Designing a minibinder for a pyrin domain

An arginine sits in a helix of our target, a positive charge on a face crowded with aspartates and glutamates. The target is a pyrin domain-containing protein from Toxicofera, possibly just one domain of it, and the binder is an 80-residue helical miniprotein. Every structure and binding outcome here comes from prediction rather than experiment.

Target sequence: MIVNVRCTIENVLEDLTEDELRKFKANLRDYQVKPGYNNIPRGQLQKADALDLSDLLISFYNEDYAVEVAAAVLMASNCHPQAQRLLRAV

Starting binder: SVEDVIREAERMVEEALEELRRLAGGNREAMKLVEKIARHMHLDLEQAKAQARQGYTEQVREFVRDMTARAIKRVRKALQ

The binder approaches with its second and third helices. They face the target's Arg6, its N-terminal loop, and the acidic groups around Glu10 and Asp52. Each trial mutates the binder and is compared with the baseline, the best design so far.

1. Q: What happens with Ile37 to Glu, Asp44 to Asn and Phe63 to Ala? A: The modelled interaction gets much weaker, and no reliable pose emerges. In the baseline's second helix, Ile37 grazes target Leu51, while Asp44 hydrogen-bonds to target Asn4 and forms a salt bridge with Arg6. Phe63, in the third helix, rests on target Cys7. Losing Asp44's charge or the aromatic ring could matter, but the effects cannot be separated.

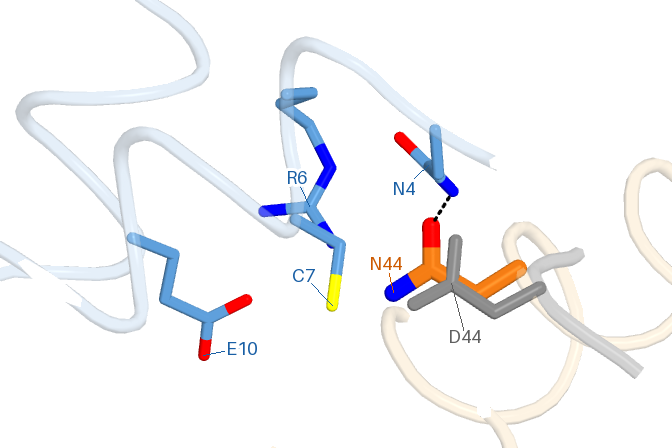
Asp44 to Asn near target Asn4, Arg6, Cys7 and Glu10, with the old side chain gray, the new one orange and target residues blue. Only one of the repeated predictions is pictured each time, with dashes for its possible hydrogen bonds; the text follows the consensus of the predictions, so the two can differ.

2. Q: How about Ile37 to Leu, Asp44 to Glu and Gln47 to Ser? A: The modelled interaction is far weaker, with no dependable placement. Glu keeps the charge at 44 but is longer. Ser may be too short to replace second-helix Gln47, which hydrogen-bonds to target Asn4 and the backbone of Val3.

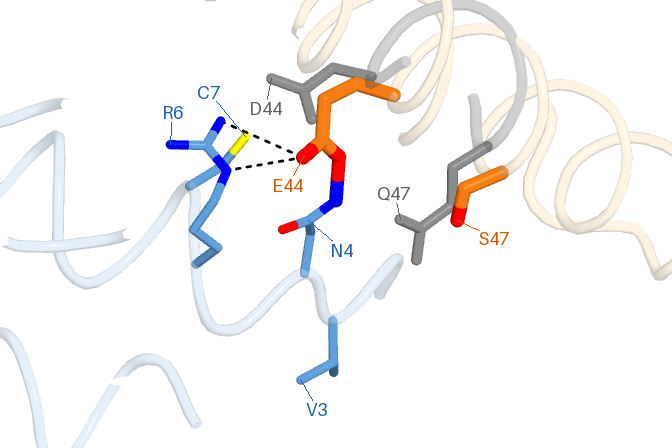
Asp44 to Glu and Gln47 to Ser, with target Val3, Asn4, Arg6 and Cys7.

3. Q: What does Leu33 to Val do? A: It weakens the modelled interaction. This second-helix leucine only brushes target Asp49, and valine makes no consistent contact. Binder Gln47 also loses its bond to the target's Val3 backbone, so the change may subtly shift how the helix sits.

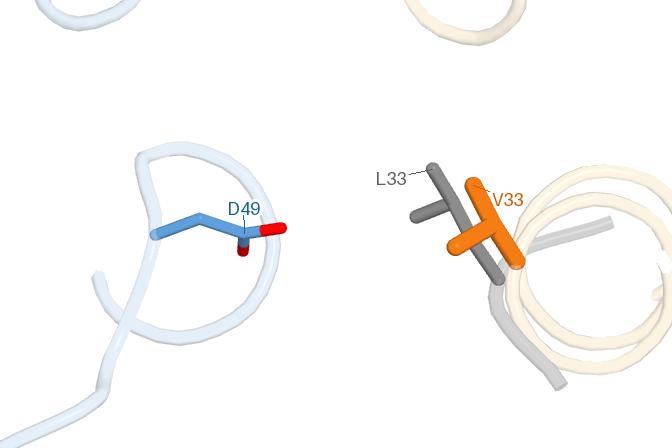
Leu33 to Val beside target Asp49.

4. Q: And Lys36 to Arg? A: The modelled interaction gets much weaker. From the second helix, either residue forms salt bridges with target Asp49 and Asp52 and lies against Leu51. Binder Gln51 even gains a hydrogen bond to the target's Ile2 backbone, so the contacts do not explain the drop.

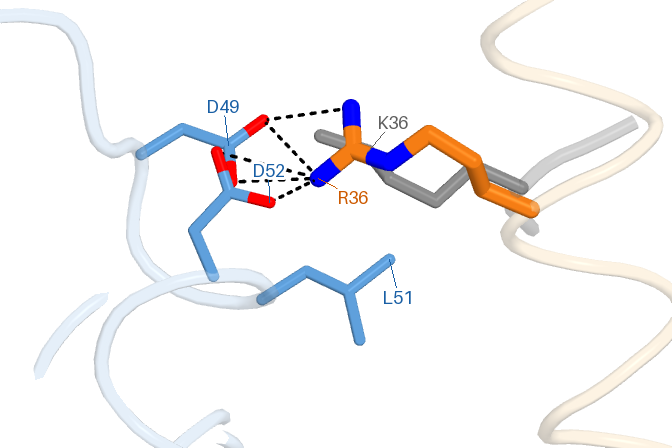
Lys36 to Arg with target Asp49, Leu51 and Asp52.

5. Q: What comes of Ile37 to Gln, Asp44 to Asn and Arg74 to Ala? A: A far weaker modelled interaction, without a credible pose. Asn cannot form Asp44's salt bridge, and Ala cannot form those between third-helix Arg74 and target Glu10 and Glu14. Position 37 turns polar too, leaving several possible causes.

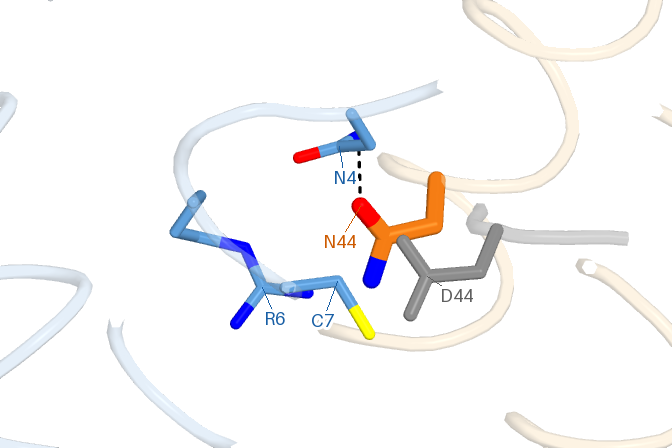
Asp44 to Asn with target Asn4, Arg6 and Cys7.

6. Q: What is the effect of Gln59 to Glu? A: The modelled interaction stays about the same. This third-helix position trades a slight touch on target Met1 for packing against Ile2. The new charge finds no salt bridge, and the baseline stands.

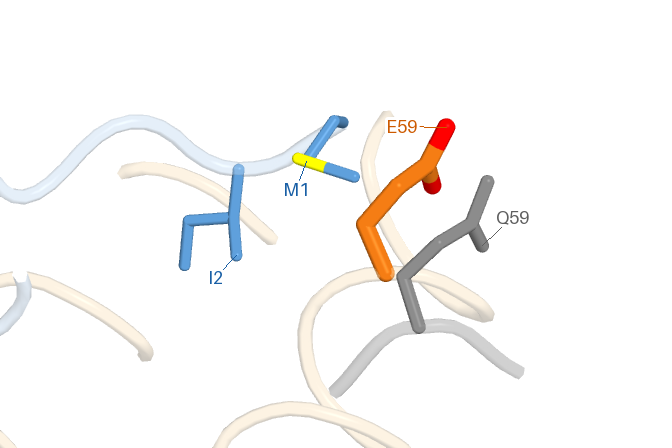
Gln59 to Glu beside target Met1 and Ile2.

7. Q: And Arg74 to Lys? A: The modelled interaction gets stronger, and this becomes the baseline. Lysine keeps the salt bridges to target Glu10 and Glu14, though it no longer packs on Glu14 in this model. Its compact charged tip may suit the pair better, but no added contact accounts for the gain.

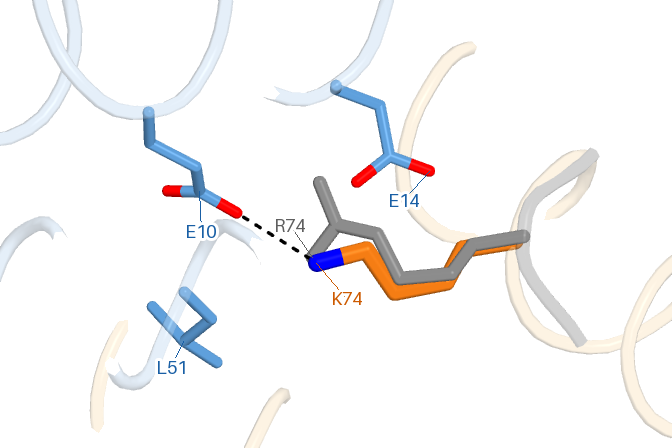
Arg74 to Lys with target Glu10, Glu14 and Leu51.

8. Q: What follows from Lys32 to Asp, Ile37 to Val and Met41 to His? A: The modelled interaction is essentially unchanged, so none is kept. All three lie in the second helix. Positions 32 and 41 have no lasting target contact before or after, and Val37 grazes target Leu51 as Ile did. Binder Asp44 and Phe63 gain packing on target Cys7 and Val3, respectively, without evident benefit.

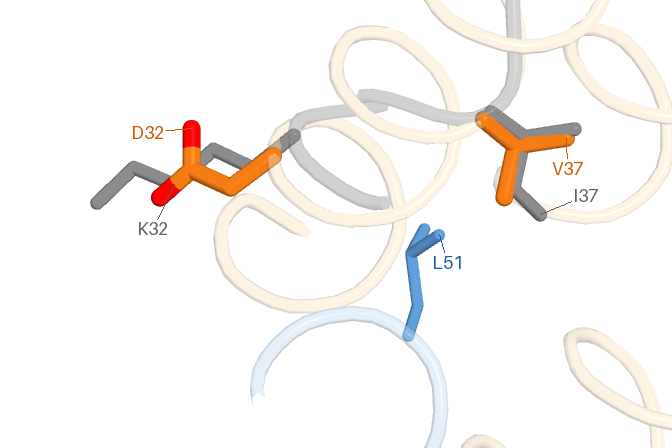
Ile37 to Val and Lys32 to Asp, with target Leu51.

9. Q: How do Leu33 to Met, Asp44 to Leu and Asp66 to Ile fare? A: The modelled interaction weakens, and the binder docks differently. Leu44 gives up target Asn4 and Arg6 to lie against Ala71 and Ala72. Third-helix position 66 leaves the edge of target Asn11 for Gln84, Leu87 and Arg88, and Met33 holds no steady contact. Replacing charges with hydrophobic side chains may favor this other surface.

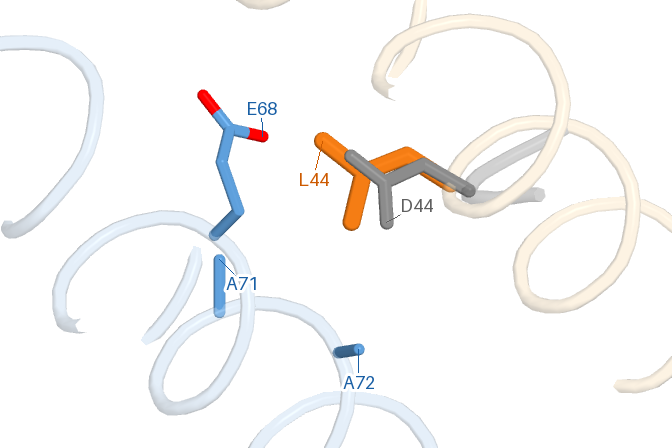
Asp44 to Leu with target Glu68, Ala71 and Ala72, the old binder laid onto the new pose.

10. Q: What about His40 to Phe, Asp44 to Leu and Gln51 to Pro? A: The modelled interaction gets far weaker, and placement becomes uncertain. Second-helix His40 normally packs on target Arg6, Leu51 and Asp55 and hydrogen-bonds to Asp55, while Gln51 bonds to the target's Val3 backbone. None of the three new side chains can hydrogen-bond, and proline may also distort the helix.

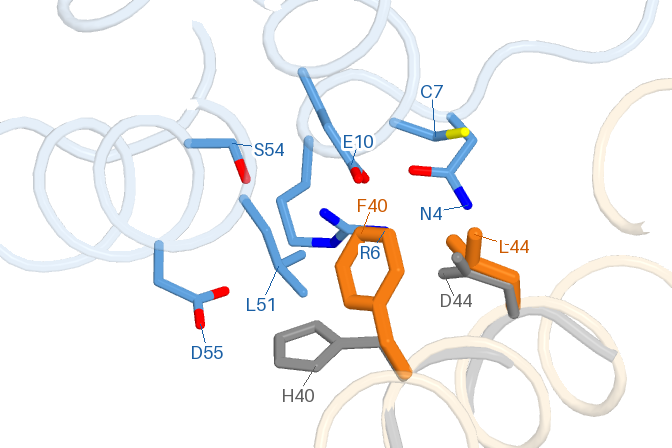
His40 to Phe and Asp44 to Leu, laid onto the earlier pose, with target Asn4, Arg6, Cys7, Glu10, Leu51, Ser54 and Asp55.

11. Q: What happens with Leu20 to Met, Gln59 to Glu and Asp66 to Glu? A: The modelled interaction strengthens, and all three enter the baseline. Position 20, in the first helix, stays off the interface. Position 59 shifts from target Ile2 to Met1, and 66 still just grazes Asn11. These small changes offer no clear explanation. Glu59 alone was neutral on the earlier baseline, and no single mutation can take the credit.

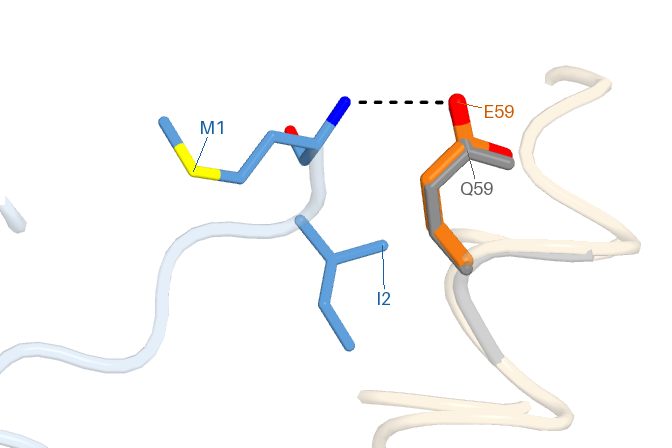
Gln59 to Glu with target Met1 and Ile2.

12. Q: And Ala9 to Leu, Lys36 to Arg and Phe63 to Leu? A: The modelled interaction is much weaker. First-helix position 9 makes no steady target contact, and Arg36 keeps lysine's partners. Where Phe63 covered target Ile2, Asn4 and Cys7, Leu reaches only Ile2. Binder Gln47 loses its bond to target Val3 and its packing on Asn4. Arg36 was costly alone, so the ring's contribution is uncertain.

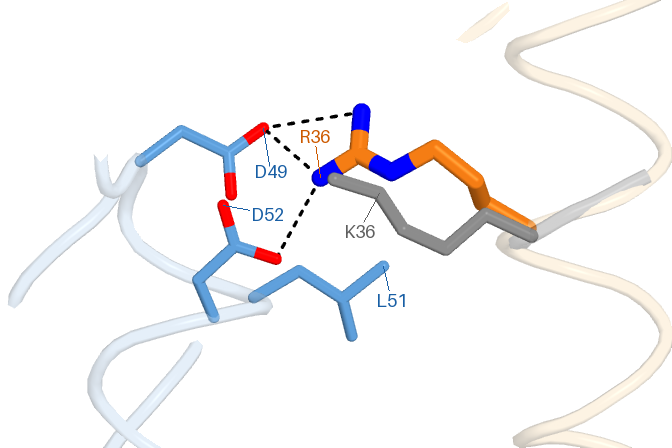
Lys36 to Arg beside target Asp49, Leu51 and Asp52.

13. Q: What do Lys36 to His, Asp44 to Gln and Arg70 to Gln do? A: They leave a far weaker modelled interaction and no trustworthy pose. Third-helix Arg70 packs on target Asn11 and pairs with Asp15, despite lying near Arg85. All three replacements are largely uncharged, which probably removes salt bridges across the site.

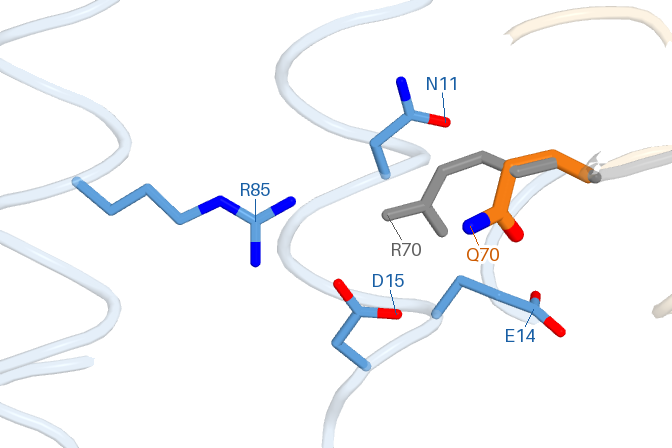
Arg70 to Gln, laid onto the earlier pose, with target Asn11, Glu14, Asp15 and Arg85.

14. Q: What does Ile37 to Val do alone? A: The modelled interaction holds about level, and the baseline stays. Valine, also branched and hydrophobic, keeps the light touch on target Leu51. Binder Arg70 and Lys74 gain salt bridges to target Glu14, while Phe63 loses its packing on Asn4.

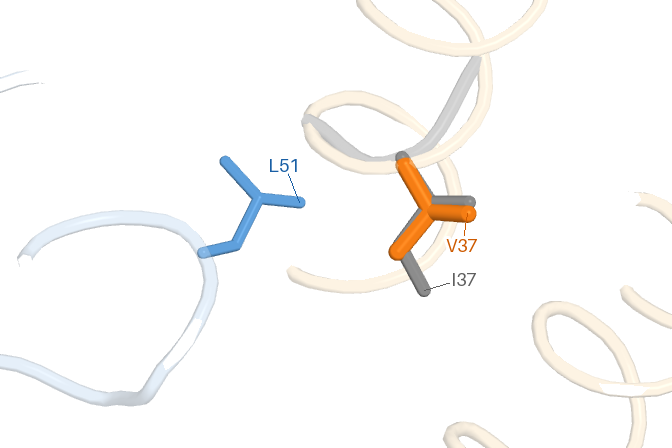
Ile37 to Val beside target Leu51.

15. Q: How about Lys36 to Trp, Gln47 to His and Arg70 to His? A: The modelled interaction gets much weaker, with no convincing pose. Rings replace flexible side chains that reached target Asp49 and Asp52, Val3 and Asn4, and Asp15, respectively. Lost charge and poor fit are both plausible causes.

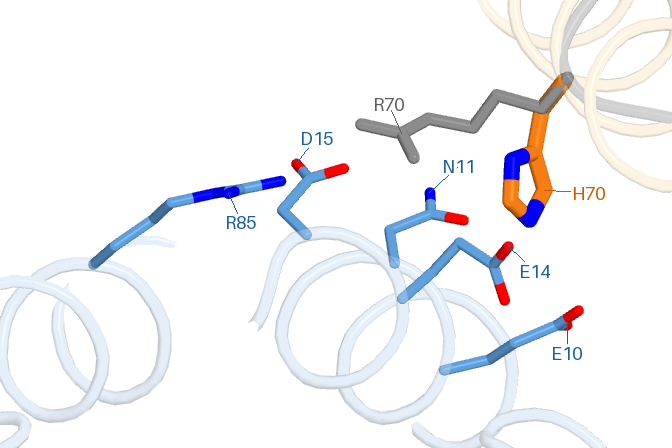
Arg70 to His, laid onto the earlier pose, with target Glu10, Asn11, Glu14, Asp15 and Arg85.

16. Q: And Arg28 to Pro? A: The modelled interaction changes little, and the mutation is not kept. Neither residue makes steady target contact, though binder Arg70 gains a salt bridge to target Glu14. Position 28 is near the start of the second helix, where proline is often tolerated.

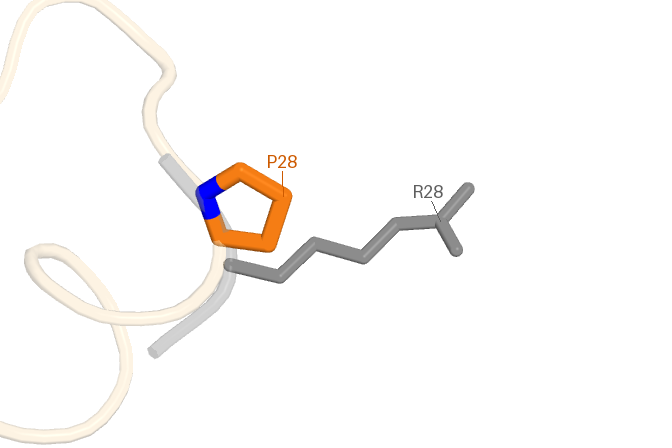
Arg28 to Pro, with no target residue close enough to draw.

17. Q: What comes of Lys36 to Arg, Phe63 to Tyr and Arg70 to Tyr? A: The modelled interaction is far weaker. Arg36 keeps its salt bridges, and Tyr63 hydrogen-bonds to target Asn4 but leaves Ile2. Tyr70 trades a salt bridge for hydrogen bonds to target Asp15 and Arg85. Binder Lys73 and Lys77 gain salt bridges to target Asp15 and Glu14, while Gln47 loses its Val3 bond and Asn4 packing. Arg36 alone might explain the loss.

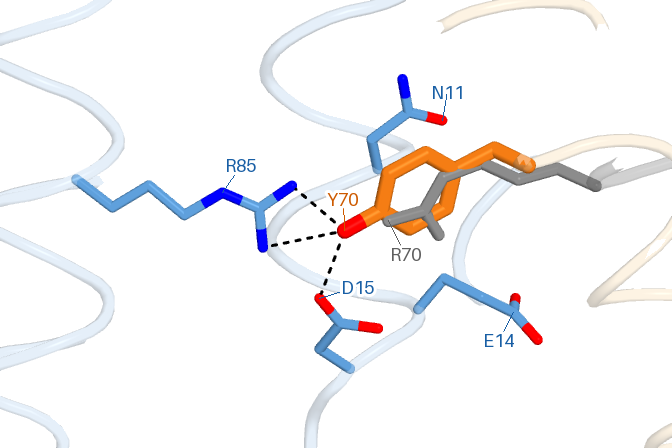
Arg70 to Tyr with target Asn11, Glu14, Asp15 and Arg85.

18. Q: What does Ile37 to Glu do alone? A: The modelled interaction gets much weaker. A hydrophobic touch on target Leu51 gives way to a negative charge near Glu10, and binder His40 stops packing on target Arg6. Charge repulsion is a likely cause, and may have contributed in trial 1.

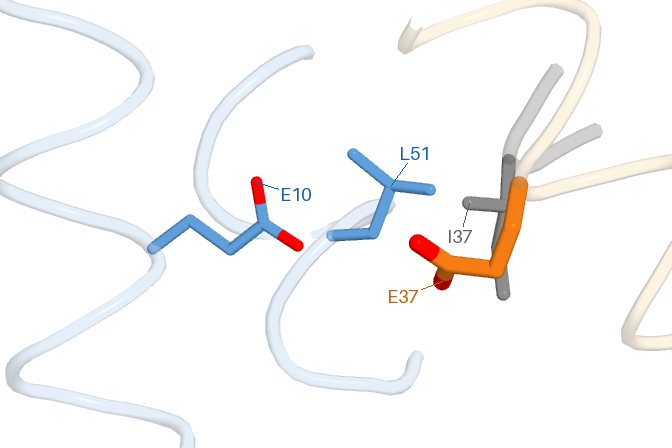
Ile37 to Glu with target Glu10 and Leu51.

The best design is the baseline from trial 11, carrying Leu20 to Met, Gln59 to Glu, Asp66 to Glu and Arg74 to Lys. Its modelled interaction is stronger than the starting binder's, and its interface is predicted with confidence.

Final binder: SVEDVIREAERMVEEALEEMRRLAGGNREAMKLVEKIARHMHLDLEQAKAQARQGYTEEVREFVREMTARAIKKVRKALQ

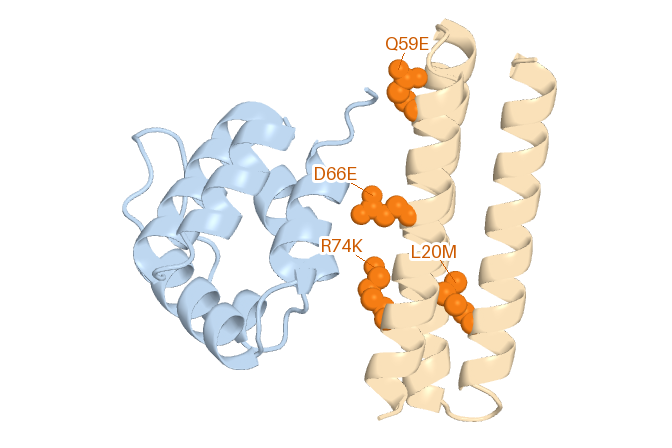
The final complex, with the target pale blue, the binder pale orange and side chains that differ from the start as orange spheres.

So what does this target want? The predictions favor positive charges facing its acidic groups: binder Lys36 at target Asp49 and Asp52, Arg70 at Asp15, and Lys74 at Glu10 and Glu14. At both 36 and 74, lysine does better than arginine in single mutations.

In the middle, the predictions favor binder Asp44 against target Arg6 and Asn4, and His40 bonding to Asp55. Binder Gln47 and Gln51 hydrogen-bond to the target's N-terminal loop, and Phe63 covers its Ile2, Asn4 and Cys7. Every design replacing Asp44 has a weaker modelled interaction, but these five positions and Arg70 were only ever mutated alongside others, so their individual worth is less certain.

Light contacts count too: the predictions favor Leu over Val at binder position 33, and a hydrophobic Ile or Val at 37. They argue against an acid at 37, arginine at 36, and stripping several charged or hydrogen-bonding side chains from the interface at once.